Side-chain swaps in a nanobody against the acetyltransferase YiiD

The target is the probable galactoside O-acetyltransferase YiiD from Gammaproteobacteria, possibly one domain of it: MERYYQFRWEMLRKPLHQPKGSERDAWDAMAHHQMVVDEEGNLVAVGRLYINADNEASIRFMAVDPSVQEKGLGTLMAMTLESVARQEGVKRVTCSAREDAVEFFAKLGFVSQGEITTPQTTPVRHFFDD
The starting binder is a nanobody, numbered here sequentially along its chain: QVQLQESGGGLVQAGGSLRLSCAASGSEFEIAGRGWYRQAPGKEREFVATITRGGITNYADSVKGRFTISRDNAKNTVYLQMNSLKPEDTAVYYCAVFTLIRSPYRLFQLYWGQGTQVTVSS

In silico complex, binder last:
Amino acid sequence: MERYYQFRWEMLRKPLHQPKGSERDAWDAMAHHQMVVDEEGNLVAVGRLYINADNEASIRFMAVDPSVQEKGLGTLMAMTLESVARQEGVKRVTCSAREDAVEFFAKLGFVSQGEITTPQTTPVRHFFDD
Amino acid sequence: QVQLQESGGGLVQAGGSLRLSCAASGSEFEIAGRGWYRQAPGKEREFVATITRGGITNYADSVKGRFTISRDNAKNTVYLQMNSLKPEDTAVYYCAVFTLIRSPYRLFQLYWGQGTQVTVSS
Repeated sequence: MERYYQFRWEMLRKPLHQPKGSERDAWDAMAHHQMVVDEEGNLVAVGRLYINADNEASIRFMAVDPSVQEKGLGTLMAMTLESVARQEGVKRVTCSAREDAVEFFAKLGFVSQGEITTPQTTPVRHFFDD
Repeated sequence: QVQLQESGGGLVQAGGSLRLSCAASGSEFEIAGRGWYRQAPGKEREFVATITRGGITNYADSVKGRFTISRDNAKNTVYLQMNSLKPEDTAVYYCAVFTLIRSPYRLFQLYWGQGTQVTVSS
């Protein structure tokens, strides 16, 4: 797990000049964590799914190594995290998307909820109704 | 270890069809997802299509409506049916597989096939 949190900080917090520890929160202890390694064992992607007491799921801290960045790896990460939510009986998944990620999530069926909650992020949500 | 074997590539005229196959073999614990990617000469590898274990599909916009991803779980094989092919579809097509190595950490390993050439002539 140390490599997991180091990767999360390097990809998501270090570029914003955020200190060590800013990559974690209280929900990490109860969340579903996902890691992808390549054939050489190098960590190339991470993500987190958290399901709250109201049976609502959220994806956070999703990151893909830019040196291997392809839209398909991020897609597989998101789809496999959503699979966890479906297996747990959750009907929808929310993510706080930065402006540059909104279109990525839209291609996966997430719909903008129209509100900016944190600096330059918008909540997007995918409903699992068939 | 998982080994991926792609087949079905070749030369086809524009408007034609091809069906790619990718068979996974070896000691697998659990396949979480499968996909097809492609790389044209001088370009970055790009996403084409993915399918989850549960059968949920996603497609790149450039192939939506023309390509269909499917799977046969009994044969551990994923397919890409490519219709209405265009010269722009010319690329090496790669199969990719996510396998679950370890729970509860949900550690996955990404495997790539060796690629199969698809060439679409005008």
No laboratory measurements were used; the structures and the effects on binding described here are all computational predictions.

The first design joined two swaps, A32L in CDR1 and F108Y in CDR3, and the starting nanobody served as the reference. A large predicted loss followed, so the reference stayed. In it, A32 only grazed the target's T80, while F108 lay against the target's Q34 and V36 and its backbone paired with that of M35 and V37. The model found no reliable placement for the variant, so its new contacts cannot be read. Tyrosine keeps the aromatic ring but adds a polar hydroxyl, which may suit this largely nonpolar spot poorly; the larger L32 could also be to blame.

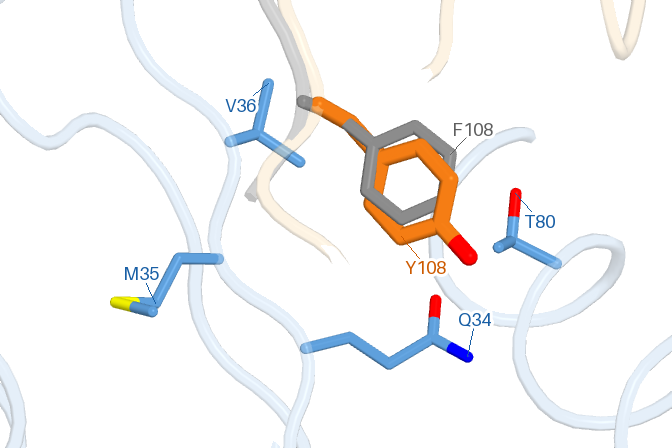
Close-up of F108Y, with the old side chain in gray, the new one in orange and the target's Q34, M35, V36 and T80 in blue. Throughout, dashed lines are the polar contacts of just the one model drawn; the discussion ignores those that don't recur across predictions.

The second design paired N58I in CDR2 with I101L in CDR3. It was predicted to weaken binding, and the reference was kept. N58 had rested against the target's T75 and M79, whereas I101 had no steady contact with the target. Again the variant had no dependable predicted pose. Isoleucine gives up asparagine's polar group, a possible cost beside T75, but the two swaps were not separated.

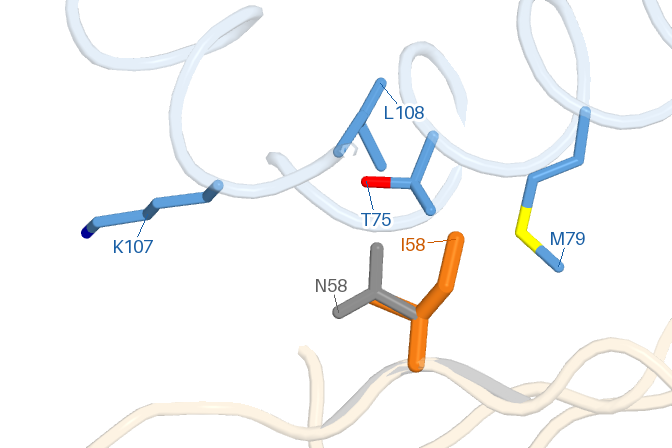
Close-up of N58I, laid onto the earlier design's pose, with the target's T75, M79, K107 and L108.

Next came two neighbors in CDR3, F108V+Q109S. Predicted binding was greatly reduced, and the reference did not change. Besides the F108 contacts already described, Q109 had touched the target's V37 and used its side chain to hydrogen-bond the backbone of D38. The variant's pose was too uncertain to show what replaced these contacts. Both new side chains are smaller, so lost contact surface is a reasonable suspicion, though the blame cannot be divided.

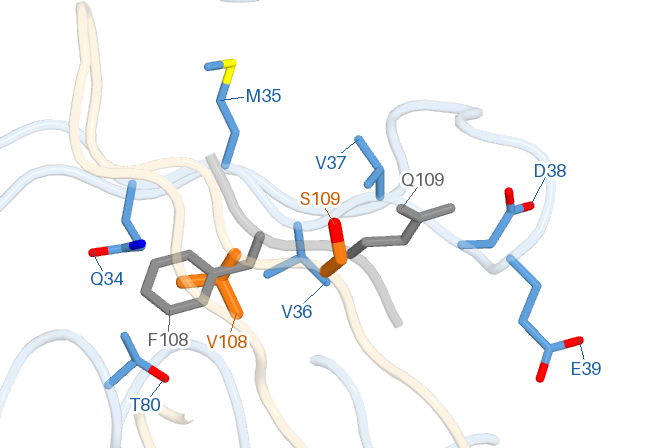
Close-up of F108V+Q109S, with the target's Q34, M35, V36, V37, D38, E39 and T80.

The fourth design made a single swap, T52I, in CDR2. This brought a predicted gain, and the design became the new reference. T52 had packed against the target's M79, and I52 did the same. Around it, the binder's T50 and I56 now reached M79 too, and the side chain of N58 hydrogen-bonded the backbone of the target's K107. Isoleucine offers more nonpolar surface than threonine, which probably suits a methionine neighbor.

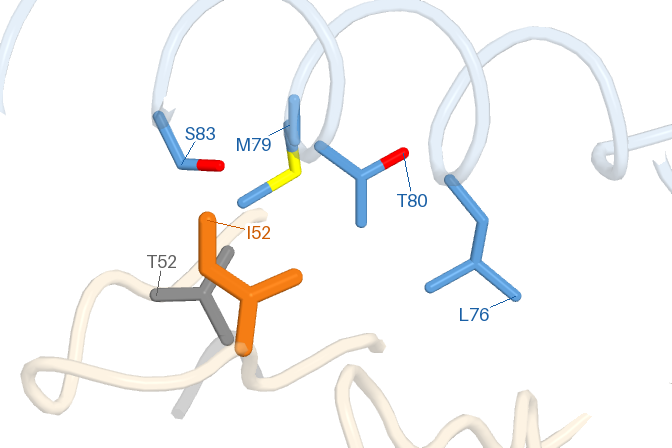
Close-up of T52I, with the target's L76, M79, T80 and S83.

On this new reference, F108 was swapped alone: F108S. It was expected to reduce affinity severely, and the reference stood. F108 now covered the target's T80 as well as Q34 and V36, with its backbone still paired to M35 and V37. No trustworthy pose emerged for the serine version. Here the loss belongs to one swap, and the likely reason is that serine is too small and too polar to replace the phenylalanine.

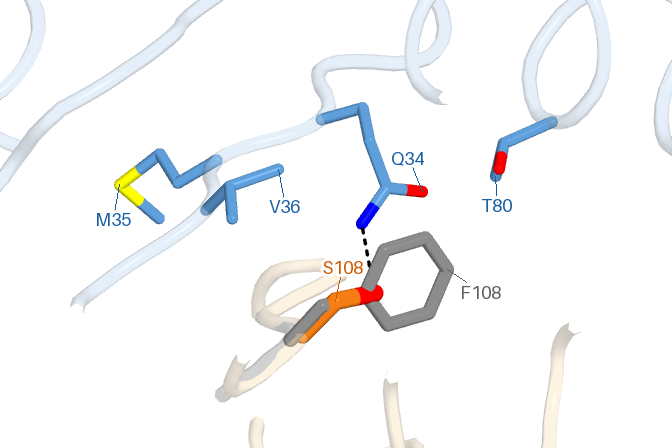
Close-up of F108S, with the target's Q34, M35, V36 and T80.

The sixth design combined two CDR2 swaps, T50V+I56R. It was predicted to strengthen binding and became the reference. V50 kept the contact with the target's M79. I56 had touched M79 and R86; R56 stayed against R86, despite the like charge, and added a salt bridge with E82 and hydrogen bonds to S83 and the backbone of M79. Some contacts were lost elsewhere, including a side-chain hydrogen bond from Y37 to the backbone of G72. The opposite charges of R56 and E82 may account for part of the gain, but V50 was not tested apart from it.

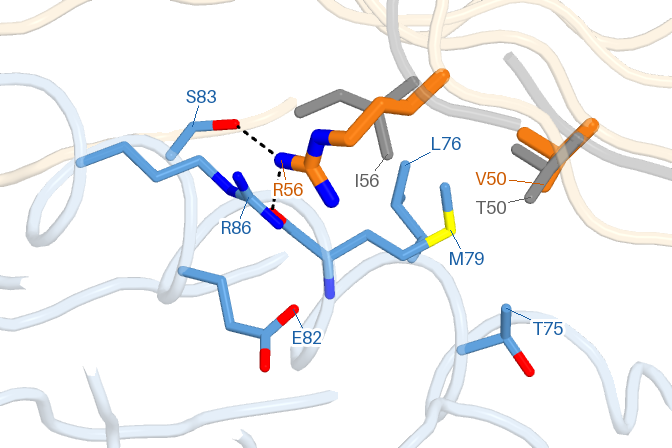
Close-up of T50V+I56R, with the target's T75, L76, M79, E82, S83 and R86.

N58I then returned, this time with Y105W in CDR3. Predicted affinity fell sharply, and the reference remained. The local contacts give little warning of this: W105 still lay against the target's M1 and M35, as Y105 had, and I58 kept T75 and M79 while adding the target's L108. Farther off, R56 lost its hydrogen bonds to S83 and the backbone of M79. That may have contributed, but the contacts do not explain so large a drop.

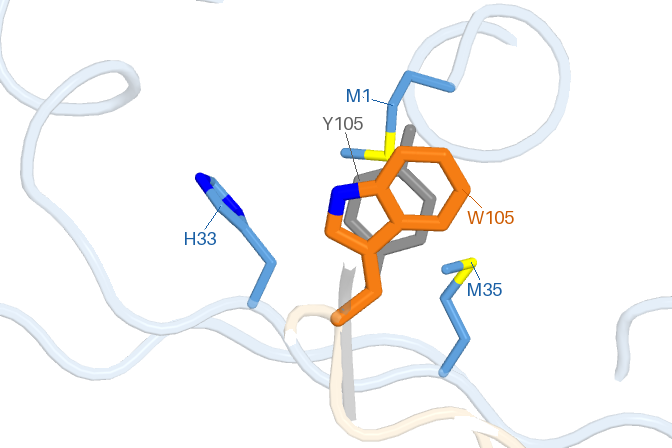
Close-up of Y105W, with the target's M1, H33 and M35.

The eighth design changed two CDR3 residues, F98L+R106Y. The result was a predicted loss, so the reference was retained. L98 kept the target's L76 but gave up L73, touching M77 and T80 instead. At 106 the backbone pairing with H33 and M35 survived, while the arginine's side-chain hydrogen bond to Q34 gave way to one from tyrosine to E88. R56 also lost several contacts. One possible reason is that tyrosine lacks arginine's positive charge, but the change at 98 clouds the matter.

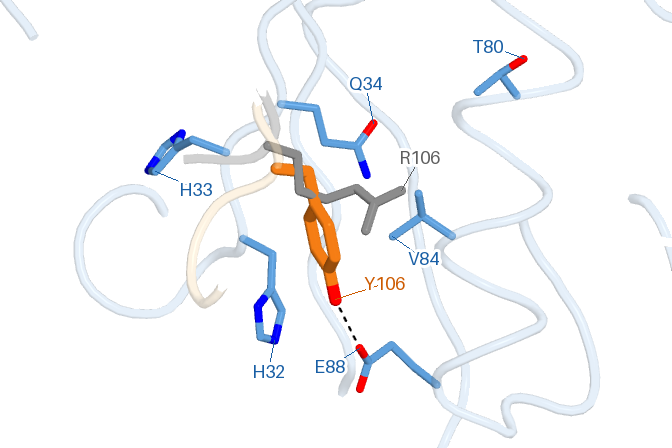
Close-up of R106Y, with the target's H32, H33, Q34, T80, V84 and E88.

In the ninth design, T57G in CDR2 accompanied Y105N in CDR3. Predicted binding was reduced, and the reference carried on. Position 57 had only a marginal contact with the target's M79, before and after. Y105 had covered M1 and M35; N105 held only M1. Asparagine is smaller and not aromatic, which fits the lost contact, although glycine at 57 may have played a part.

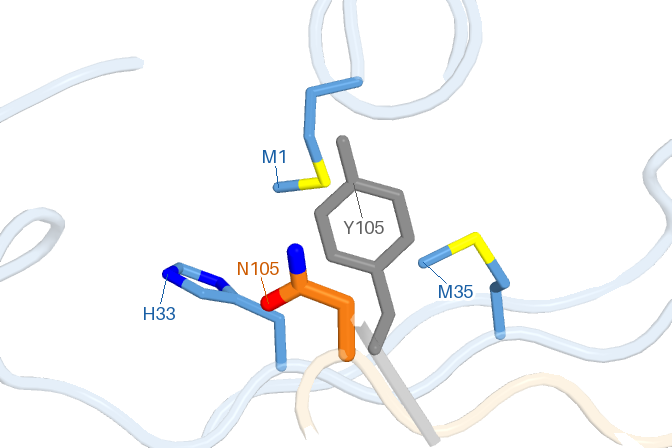
Close-up of Y105N, with the target's M1, H33 and M35.

F108 was then swapped alone once more, to glycine: F108G. The design showed a large predicted loss, leaving the reference in place. The phenylalanine had been touching the target's Q34, V36, L76 and T80. The variant could not be placed with confidence. Glycine has no side chain to fill that space, which is probably why it fared so badly.

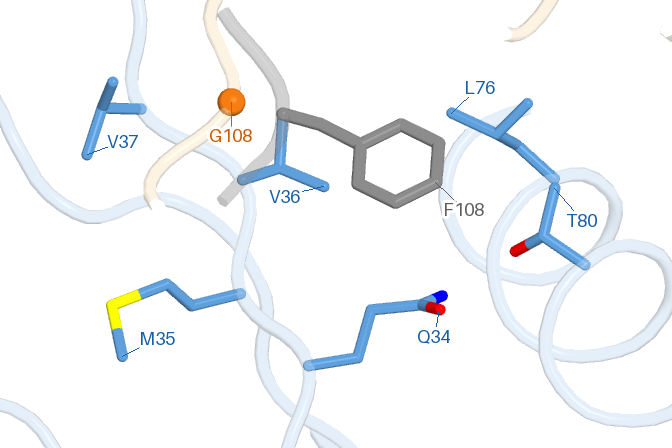
Close-up of F108G, laid onto the earlier design's pose, with the target's Q34, M35, V36, V37, L76 and T80.

The eleventh design joined R106I with F108L, both in CDR3. It was predicted to weaken binding greatly, and the reference was unchanged. Both positions kept their backbone pairing. I106 still touched the target's Q34 and V84 but lost the arginine's hydrogen bond to Q34, while the binder's L108 kept V36 and L76 and gave up Q34 and T80. Isoleucine cannot form that polar bond, a plausible cost, but this design alone cannot say which swap did the harm.

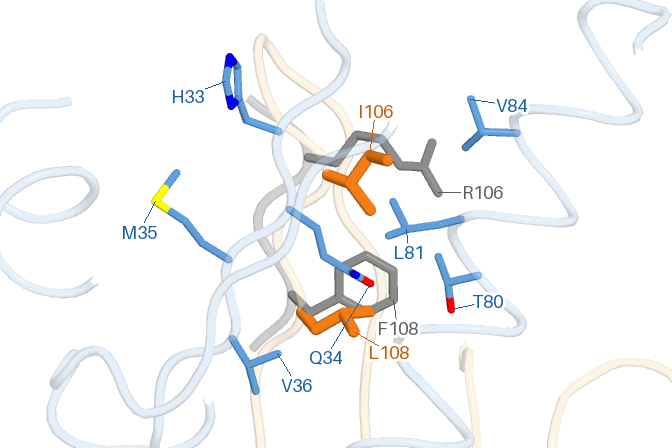
Close-up of R106I+F108L, with the target's H33, Q34, M35, V36, T80, L81 and V84.

F108L came back with a different partner, G54S in CDR2. This time predicted binding was improved, and the design became the new reference. S54 only skimmed the target's S83, where G54 had no steady contact. L108 held Q34, V36 and L76 and kept its backbone pairing, losing only T80. F98 gained contact with V36, and W112 with E39, while R56 lost two hydrogen bonds. Leucine is nonpolar and still sizable, so it may fill this spot well enough; how much S54 added is unknown.

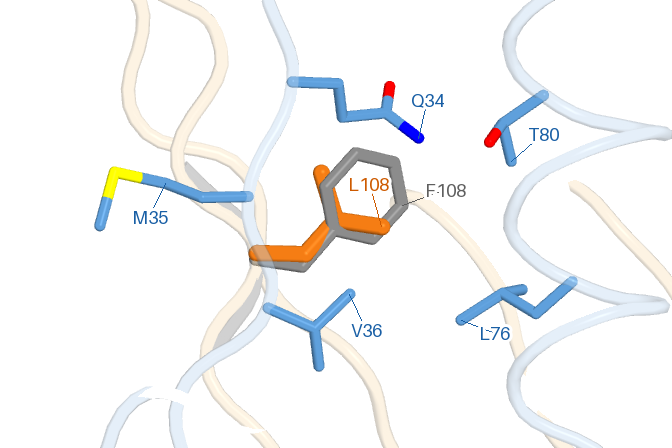
Close-up of F108L, with the target's Q34, M35, V36, L76 and T80.

The next design carried one swap, L110S, late in CDR3. Predicted binding was essentially unchanged, and the reference was kept. The backbone of residue 110 stayed paired with that of the target's V37, and the serine side chain added a hydrogen bond to the same backbone. Since the leucine side chain had made no listed contact of its own, losing it probably cost little.

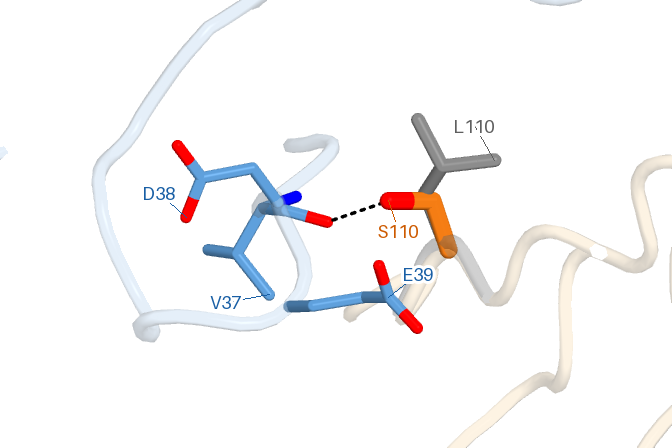
Close-up of L110S, with the target's V37, D38 and E39.

R106L+L108I followed, again in CDR3. A severe predicted loss resulted, and the reference held. I108 matched the contacts of L108, with the target's Q34, V36 and L76 and the backbone pairing. L106 kept its own backbone pairing and touched Q34, but lost the hydrogen bond to Q34 and the contact with V84. Replacing arginine with a nonpolar residue is the likelier cause, though a subtle effect of isoleucine's shape cannot be excluded.

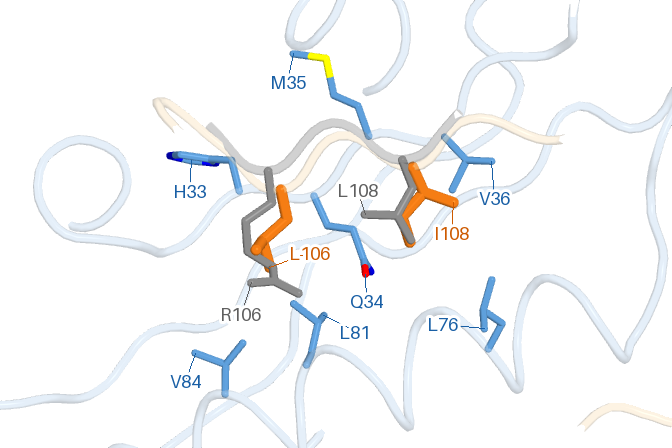
Close-up of R106L+L108I, with the target's H33, Q34, M35, V36, L76, L81 and V84.

The fifteenth design put charge at two CDR3 positions, L107E+Y111K. It was predicted to bind about as well as the reference, which was not replaced. E107 still lay against the target's M35 and V37, and residue 111 made only a passing contact with E39, as before. Q109 lost its hydrogen bond to the backbone of D38. Glutamate is long enough to keep some contact, which may be why the change was tolerated, but offsetting effects are possible.

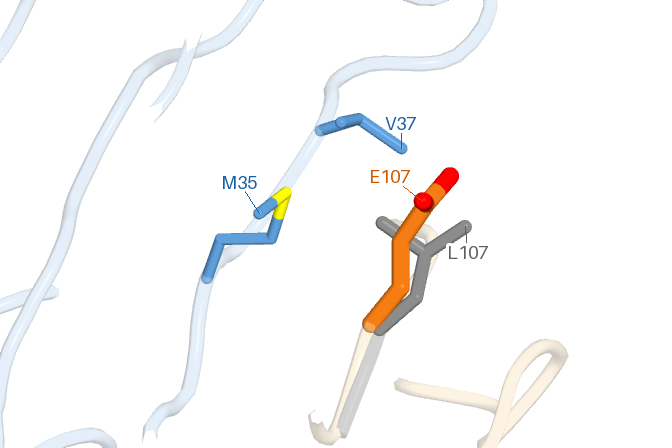
Close-up of L107E, with the target's M35 and V37.

Then came Y105R+Y111H, also in CDR3. No real change in binding was predicted, and the reference stayed. Y105 had touched the target's M1, H33 and M35; R105 kept only M1. H111 stayed at the margin near E39. The side chain of N58 regained its hydrogen bond to the backbone of K107, which may have offset part of the lost contact.

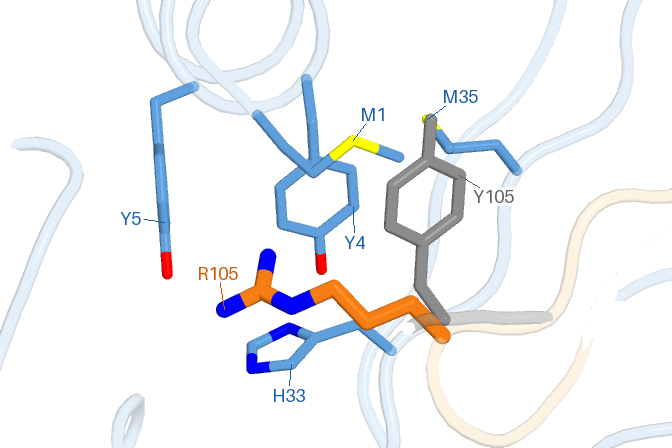
Close-up of Y105R, with the target's M1, Y4, Y5, H33 and M35.

The best design overall was therefore the one that introduced G54S+F108L. Together with the earlier swaps T50V, T52I and I56R, it is predicted to bind far better than the starting nanobody: QVQLQESGGGLVQAGGSLRLSCAASGSEFEIAGRGWYRQAPGKEREFVAVIIRSGRTNYADSVKGRFTISRDNAKNTVYLQMNSLKPEDTAVYYCAVFTLIRSPYRLLQLYWGQGTQVTVSS

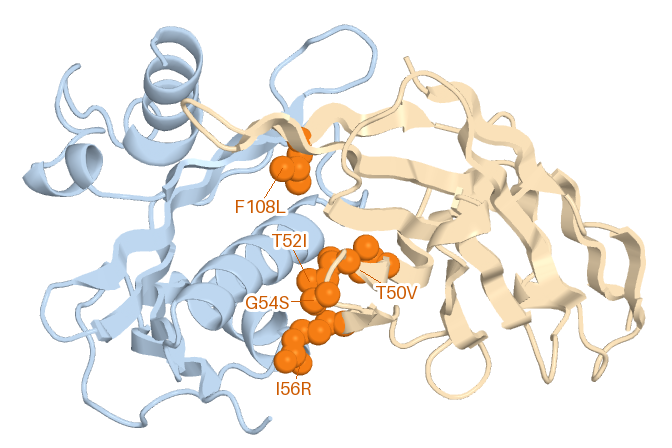
The whole complex, with the target in pale blue, the binder in pale orange and the side chains that differ from the start shown as orange spheres.

What, then, do the predictions favor in a binder for this target? The core is CDR3, whose backbone pairs with the target strand from H33 to V37. Within it, position 108 needs a sizable nonpolar side chain facing Q34, V36 and L76. Phenylalanine and leucine served; serine and glycine, each tested alone, were heavily penalized, and tyrosine and valine failed in company. Position 106 is best left as arginine, which bonds Q34: tyrosine, isoleucine and leucine all came with losses, though always beside another swap. F98, set against V36, L73 and L76, is also best kept, on thinner evidence.

In CDR2, nonpolar side chains suit the target's M79. Isoleucine at 52 helped by itself, and valine at 50 was part of a gain. Arginine at 56 arrived in that same gain; in the best design it lies near R86 and forms a salt bridge with D130. Asparagine at 58 should probably stay, since both designs with isoleucine there lost ground.

The edge is more forgiving. Position 110 accepted serine, and 107 and 111 accepted polar or charged residues in paired swaps. At 105, arginine was tolerated, while tryptophan and asparagine appeared only in losing pairs. The main things to avoid are a small or polar side chain at 108 and the loss of arginine at 106.